Design review of a minibinder against a ureidoglycine aminohydrolase cupin domain

The surface this binder covers is a set of beta strands and adjoining loops, rich in acidic side chains, with a patch of leucine, tryptophan and tyrosine among them. It belongs to the (S)-ureidoglycine aminohydrolase cupin domain-containing protein of an unclassified Microbacteriaceae bacterium. Every structure and binding effect described here is computed, and none has been measured.

Target sequence: MTDLMVDALSQQLTFEPVPANQVVEGSPLTGLFEVDTSPAGQWGVWEMTPGAMRDVEDDEYCVVIAGRGSVERQVMGEQVIHELSPGVVLRLVEGEHTIWRVSESLRKVYWVPQS

Starting design, a 93-residue minibinder: NLSKKEKKKEKLKLIELGIEIIDGLDKKEMTLKQGLKKLFKIIRRLMELGDEELAEQILKIRKKLLEDPTPPMYKKLKKEARKIKKEAIKKNQ

Structure prediction before any mutation:
């Protein structure tokens, strides 16, 4: 299913609990809506409710459009923490280990580059 | 460049990996987003190997997961992927 226009702030998402082995704190949920599933690329809307989770990332660009939190990652071998709020743009790299900590449900538009 | 035999071997490994991803979703070992991204990589690799038909079959499974990410659907789609693997073993490509 492909849509040409999506209102990312209001898009209804399918929520699920963070898997037990990924929970760091609380009982966060993640929500997902994906628009384009073609081999050329994919994009969608993702949300995490308050709590903390660990993840192993894939290549992705994303922009935070609502909420508040932080993401912890490694930059040149050092752990760094980035504050997250609307307008923050992130590049996530395949294989990196992250910890997401959310205080206000964090919503982002993401897209997965081809290749 | 891979030979025909090497390509077939890799295609079968990719289908098996797809089954493992669906199983991981069913067992709550990964999120839907993680599973869908991993399946996308499989589809991309199948396209690179020149097997658009197999890539399309896996893409259809991926679309069904996105539309209905529930335990009954995971079980149904694992069976479908196993059938796809059996047919791929029989094919001489």

The starting design presents mainly its second helix. Binder L32 hydrogen-bonds through its backbone to target E16, and binder K33 lies across target L32, W46 and Y110. Binder K33 and K37 form salt bridges with target E60, and binder K41 with target D58 and E94, while binder F40 rests on target P39, G41 and Q42. From the third helix, binder R62 and L66 reach target E34. All changes below are in the binder, and each mutant is made from, and compared with, the best design so far.

The first mutant is L36→A, and its predicted affinity for the target is higher than that of the starting design. The leucine, in the second helix, only grazes target L32 and E34, and the alanine makes no lasting contact. Binder F40 gains a contact with target Q114, so the smaller side chain may let the helix settle a little differently. The change is carried forward.

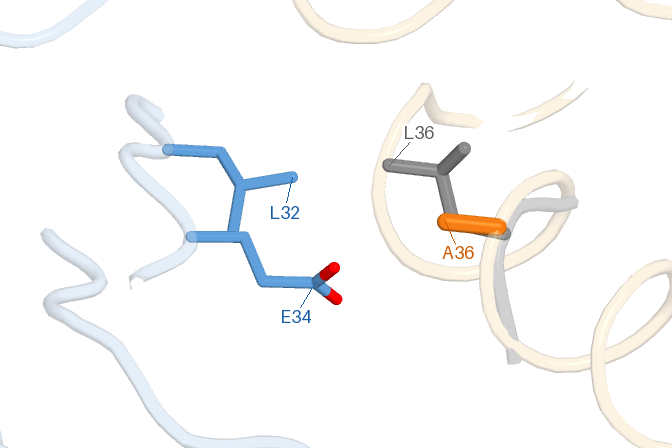
Binder L36→A beside target L32 and E34, with the old side chain in gray, the new one in orange and the target's residues in blue. Throughout, dashed lines are the polar contacts of just the one model drawn; the text follows the consensus of the predictions, so the two can differ.

The mutant combining L25→Y, R44→Q and R62→E should, by prediction, bind much less tightly than the best design so far. Beforehand, binder L25 in the first helix has no lasting contact, R44 in the second brushes target S115, and R62 forms a salt bridge with target E34. The mutant cannot be placed reliably on the target, so there are no new contacts to read. Trading away positive charge against an acidic surface is a possible cause, but no single change can be blamed, and none is kept.

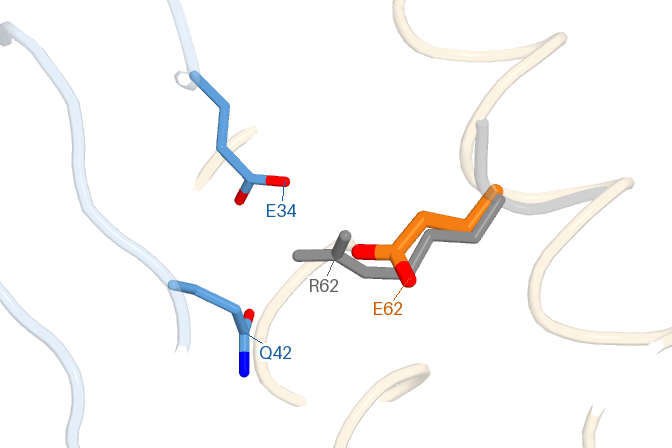
Binder R62→E near target E34 and Q42, with the mutant laid onto the earlier design's pose.

Together, L25→Y, M30→I and A36→L are predicted to leave the binder better able to bind. The tyrosine's length and hydroxyl allow a hydrogen bond to target E16 that leucine cannot make. In the following loop, I30 skims target P19 and Q22 just as the methionine does, and the backbone of binder E29 gains a hydrogen bond to target Q22. The restored L36 lightly touches target L32, E34 and Q42, and binder F40 loses target Q114. The new hydrogen bonds are the likeliest source of the gain, though the changes are not separated. All three are carried forward, which undoes the earlier alanine.

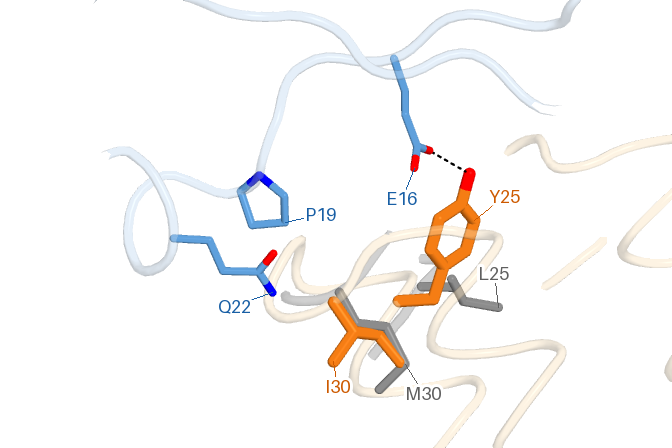
Binder M30→I and L25→Y with target E16, P19 and Q22.

What G24→A does, in the computed complex, is leave binding about as it was. Neither residue makes lasting contact with the target from this spot in the first helix. Alanine generally suits a helix better than glycine, but no benefit shows here, and G24 stays.

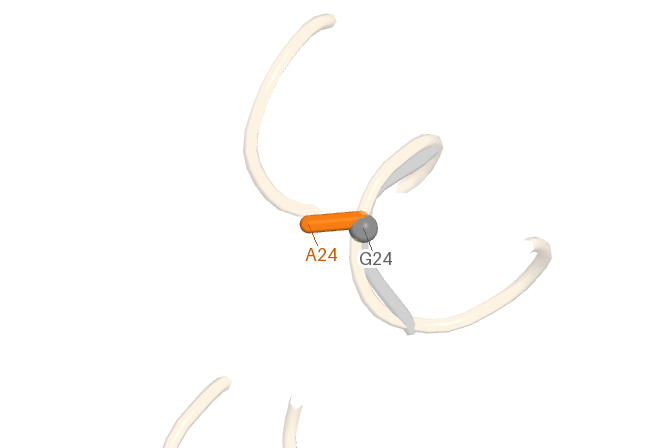
Binder G24→A, with no target residue close enough to be drawn.

K33→H, within the binding region, has a roughly neutral predicted influence on binding. Histidine keeps the lysine's contacts with target L32, W46 and Y110. It gives up the salt bridge to target E60, but also removes a positive charge from beside target K108, and binder Q34 and F40 gain contacts with target D55 and V112, respectively. These effects may cancel, and covering the hydrophobic patch may matter more than the charge. K33 stays.

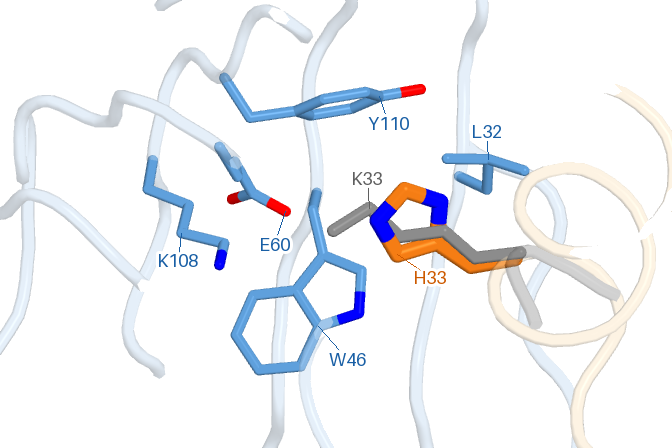
Binder K33→H among target L32, W46, E60, K108 and Y110.

In this model, Y25→L with M47→I appears to leave the binder far worse at binding. Leucine loses the hydrogen bond to target E16, and binder E29 and Q34 both lose theirs to target Q22. Position 47, in the second helix, makes no lasting contact as either residue. This suggests that Y25 steadies the neighboring loop against the target, although the isoleucine, a poorer helix former than methionine, could contribute. Both changes are dropped.

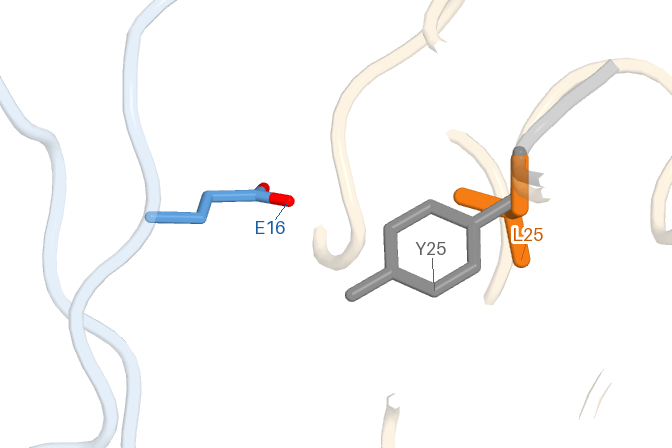
Binder Y25→L next to target E16.

With I30→Y and Q34→I, predicted affinity is seemingly much lower than that of the best design so far. Tyrosine at loop position 30 touches target P19 and Q22 as lightly as isoleucine does. Binder Q34, in the second helix, hydrogen-bonds to target Q22 and D55, whereas isoleucine has no polar group and merely grazes D55. The bond from binder E29 to target Q22 also goes. Losing the amide is the more evident explanation, but it is not isolated, and neither change is kept.

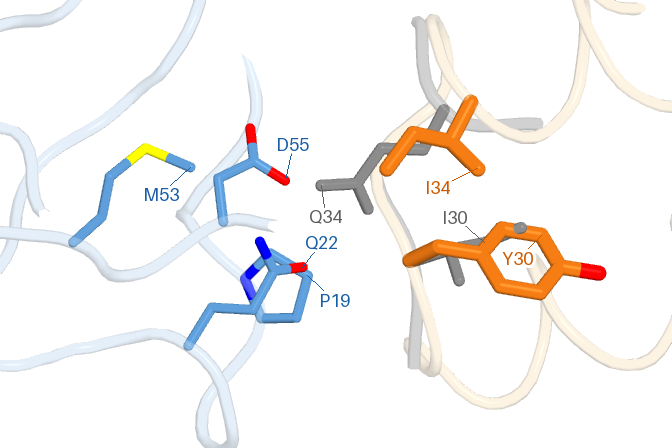
Binder Q34→I and I30→Y with target P19, Q22, M53 and D55.

The K28→L mutant should bind less tightly than the best design so far, according to the prediction. Both side chains sit in the loop and make only glancing contact with target P19 and N21, so the contacts do not explain the loss. A lysine may simply suit the edge of an acidic target better than a hydrophobic residue. K28 stays.

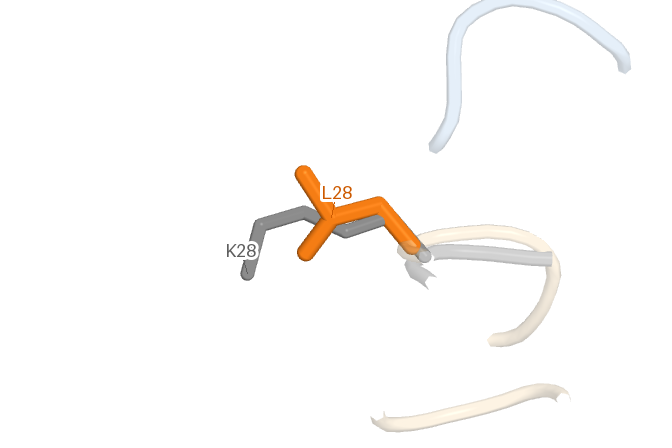
Binder K28→L, with no target residue near enough to appear.

Y25→R with R62→H is expected to leave the binder about as able to bind as before. Arginine replaces the tyrosine's hydrogen bond to target E16 with a salt bridge, keeping a polar link there. Histidine at 62 trades a salt bridge with target E34 and a hydrogen bond to target Q42 for hydrogen bonds and close contact with target E34 and T37. Along the second helix, binder L36 gains a backbone hydrogen bond to target Q42, binder K37 bonds to the backbone of target D58, and binder K38 pairs with D58's charge. The new contacts bring no net gain, and the best design so far is unchanged.

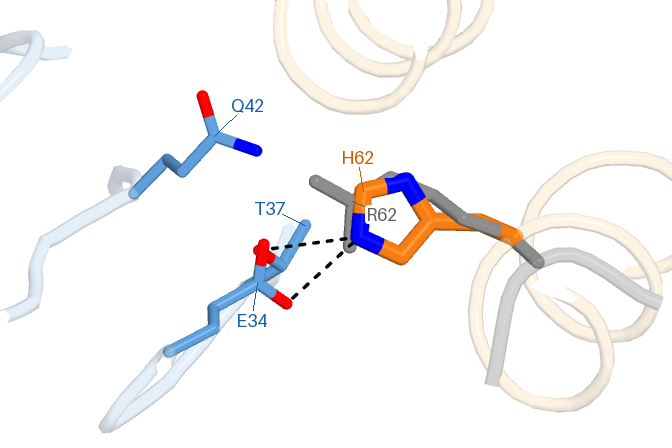
Binder R62→H with target E34, T37 and Q42.

The predicted effect of K41→E, R62→Y and P69→Y is to reduce binding sharply. Beforehand, binder K41 forms salt bridges with target D58 and E94, R62 holds target E34 and Q42, and P69, in a loop, just reaches target T14. No dependable bound arrangement emerges for the mutant. A glutamate facing acidic D58 and E94 would be repelled, which makes K41→E the leading suspect, though either tyrosine may add to the damage. None is kept.

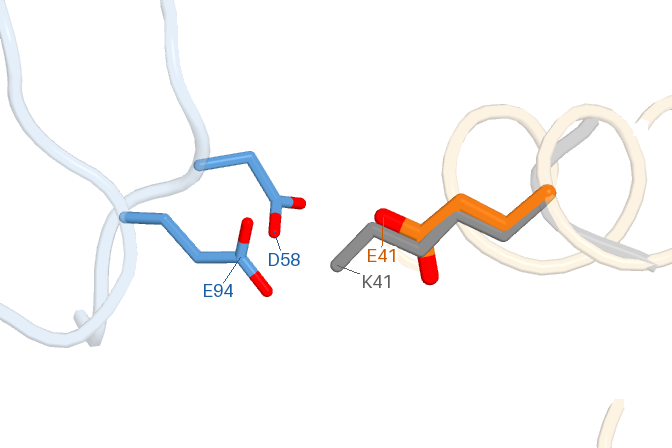
Binder K41→E facing target D58 and E94, with the mutant laid onto the earlier design's pose.

L36→P with F40→V, both within the binding helix, is predicted to strongly disfavor binding. Proline still skims target E34 and Q42 but loses target L32, and it cannot donate the backbone hydrogen bond that a helix needs. Valine retains only target Q42 from the surface that the phenylalanine ring covers, losing P39 and G41. Binder L32 gains contact with target T14 and E16, but the hydrogen bonds from binder Y25, E29 and R62 to target E16, Q22 and Q42, respectively, disappear. The spread of losses suggests a shifted helix, for which either change could be responsible. Both are dropped.

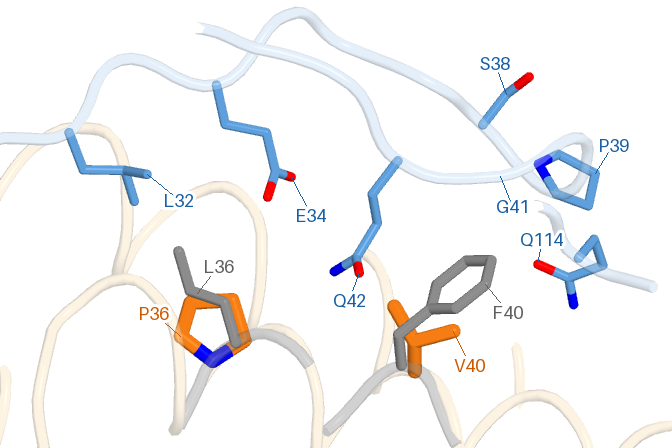
Binder F40→V and L36→P against target L32, E34, S38, P39, G41, Q42 and Q114.

In this model, L36→Y alone appears to make the binder much worse at binding. The tyrosine presses against target E34, where leucine only skims that residue and its neighbors. Binder I43 gains contact with target P39, but binder E29 and Q34 let go of target Q22. Since alanine and leucine are both accommodated here, the ring is probably too bulky and tilts the binder away from Q22. L36 stays.

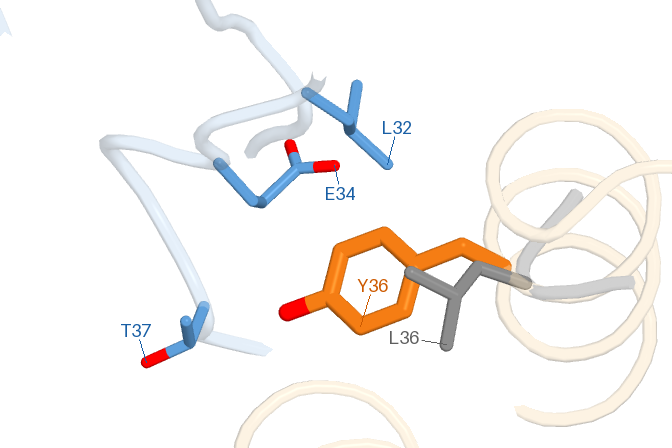
Binder L36→Y beside target L32, E34 and T37.

For the mutant carrying K28→R, R44→V and R62→Q, computed affinity is lower than that of the best design so far. R28 gains a salt bridge with target E16. V44 rests on target Q114, where the arginine brushes target P113, Q114 and S115. Q62 hydrogen-bonds to target E34 and T37 in place of the arginine's links to E34 and Q42. Binder L36, K37 and K38 gain the same contacts as in the mutant with H62. The contacts do not account for the decline, although valine is a poor helix former and the mutant carries less positive charge. The changes are dropped.

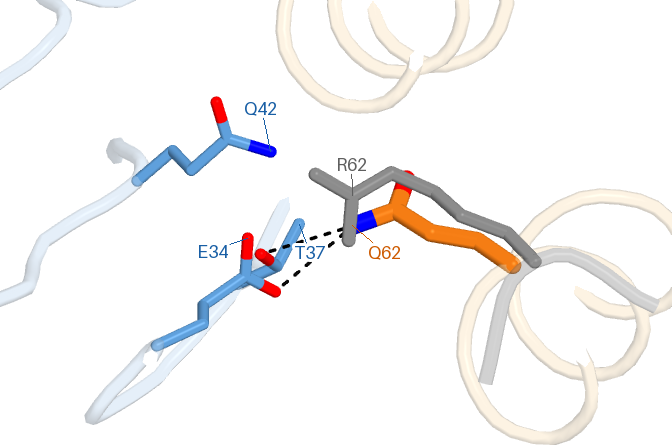
Binder R62→Q with target E34, T37 and Q42.

The mutant with R62→E and L66→A should, by prediction, bind more tightly than the best design so far. Glutamate gives up the salt bridge and puts a like charge near target E34, yet it keeps a hydrogen bond to target Q42 and both bonds to and rests on target T37. Alanine still touches target E34, as the leucine does. Binder L36 gains its backbone bond to target Q42, binder K37 bonds to the backbone of target D58, and binder F40 reaches target T37. Smaller side chains on the third helix may let the binder sit closer, but neither change can take the credit alone. Both are carried forward. Because E62 and Y25 now coexist, suspicion for the earlier loss with L25→Y, R44→Q and R62→E shifts toward R44→Q or the different background.

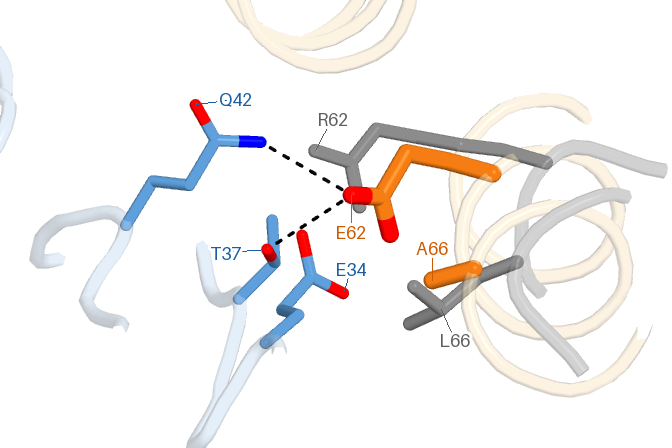
Binder R62→E and L66→A with target E34, T37 and Q42.

K41→E with K63→S is predicted to leave the binder far less able to bind. The changes remove the salt bridges from binder K41 to target D58 and E94, and the side chain by which binder K63, in the third helix, pairs with target D36 and bonds to the backbone of target T37. The model finds no convincing way to dock this mutant. Both mutants containing K41→E fare this way, consistent with charge repulsion, but the loss of K63 may matter too. Both lysines stay.

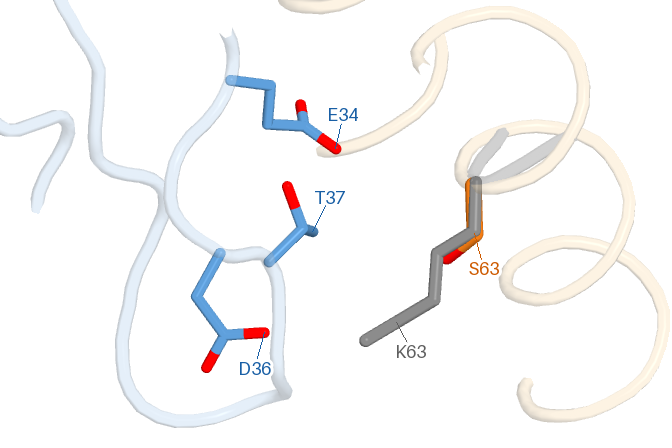
Binder K63→S near target E34, D36 and T37, with the mutant laid onto the earlier design's pose.

What T31→V and K33→Y do together is reduce predicted binding. In the loop, valine keeps the threonine's contact with target P19 and adds target E16. Tyrosine stays on target L32 and W46 and hydrogen-bonds to target E60 and K108, but loses target Y110 and the salt bridge. Binder R44 gains target P39, while binder E29, K37 and F40 lose target Q22, V112 and P113, respectively. Histidine at 33 also lacks the salt bridge at no net cost, so the tyrosine's bulk or the loss of the threonine hydroxyl seems a likelier cause. Neither change is kept.

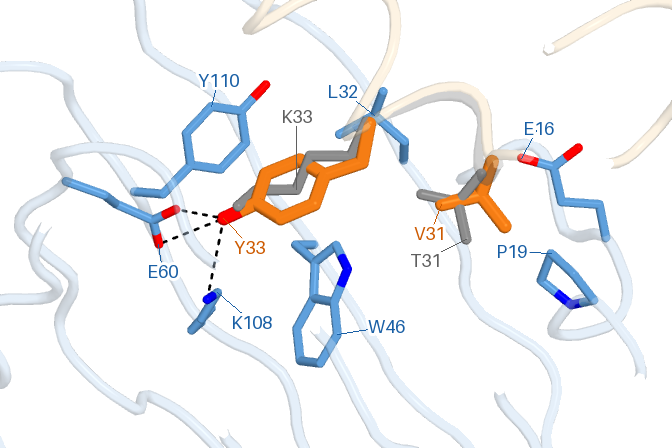
Binder K33→Y and T31→V with target E16, P19, L32, W46, E60, K108 and Y110.

The best design overall carries L25→Y, M30→I, R62→E and L66→A. It is predicted to bind far better than the starting design, and its interface is modelled with confidence.

Final design: NLSKKEKKKEKLKLIELGIEIIDGYDKKEITLKQGLKKLFKIIRRLMELGDEELAEQILKIEKKLAEDPTPPMYKKLKKEARKIKKEAIKKNQ

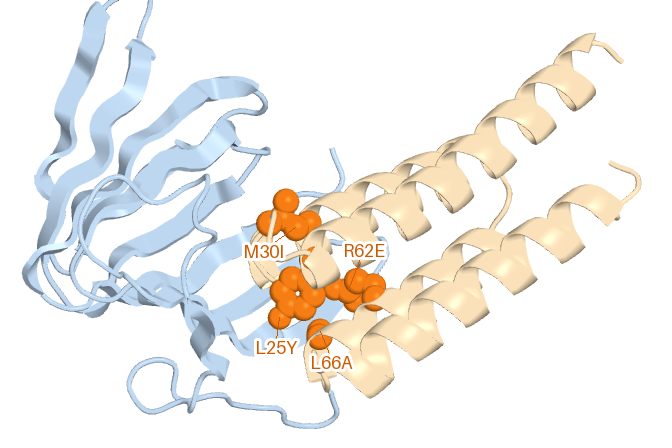
The whole final complex, with the target in pale blue, the binder in pale orange and the side chains that differ from the start as orange spheres.

The predictions favor a binder whose second helix brings positive charge to the target's acids and covers the nonpolar surface between them. Binder K37 and K41 serve target D58, E60 and E94, with K63 on the third helix serving target D36. Position 33 suits a side chain that covers target L32, W46 and Y110, as lysine and histidine do. Position 40 appears to need a broad ring against the target's G41, Q42, V112 and P113, and position 36 a modest aliphatic residue such as alanine or leucine. Binder R44, which ends up bonded to the backbone of target P113 and Q114, is worth keeping.

At one edge, the predictions favor a long polar side chain at binder 25, tyrosine or arginine, to reach target E16, and glutamine at binder 34 for target Q22 and D55. Every mutant seen to lose the bond from binder E29 to target Q22 has weaker predicted binding. At the other edge, they favor glutamate at binder 62, bonded to target T37 and Q42, paired with alanine at 66, so the salt bridge to target E34 appears dispensable. They argue against tyrosine at 36 and leucine at 28 and, less certainly because these come with other changes, against an acid at 41, proline at 36, a small residue at 40, tyrosine at 33 and nonpolar residues at 25 or 34.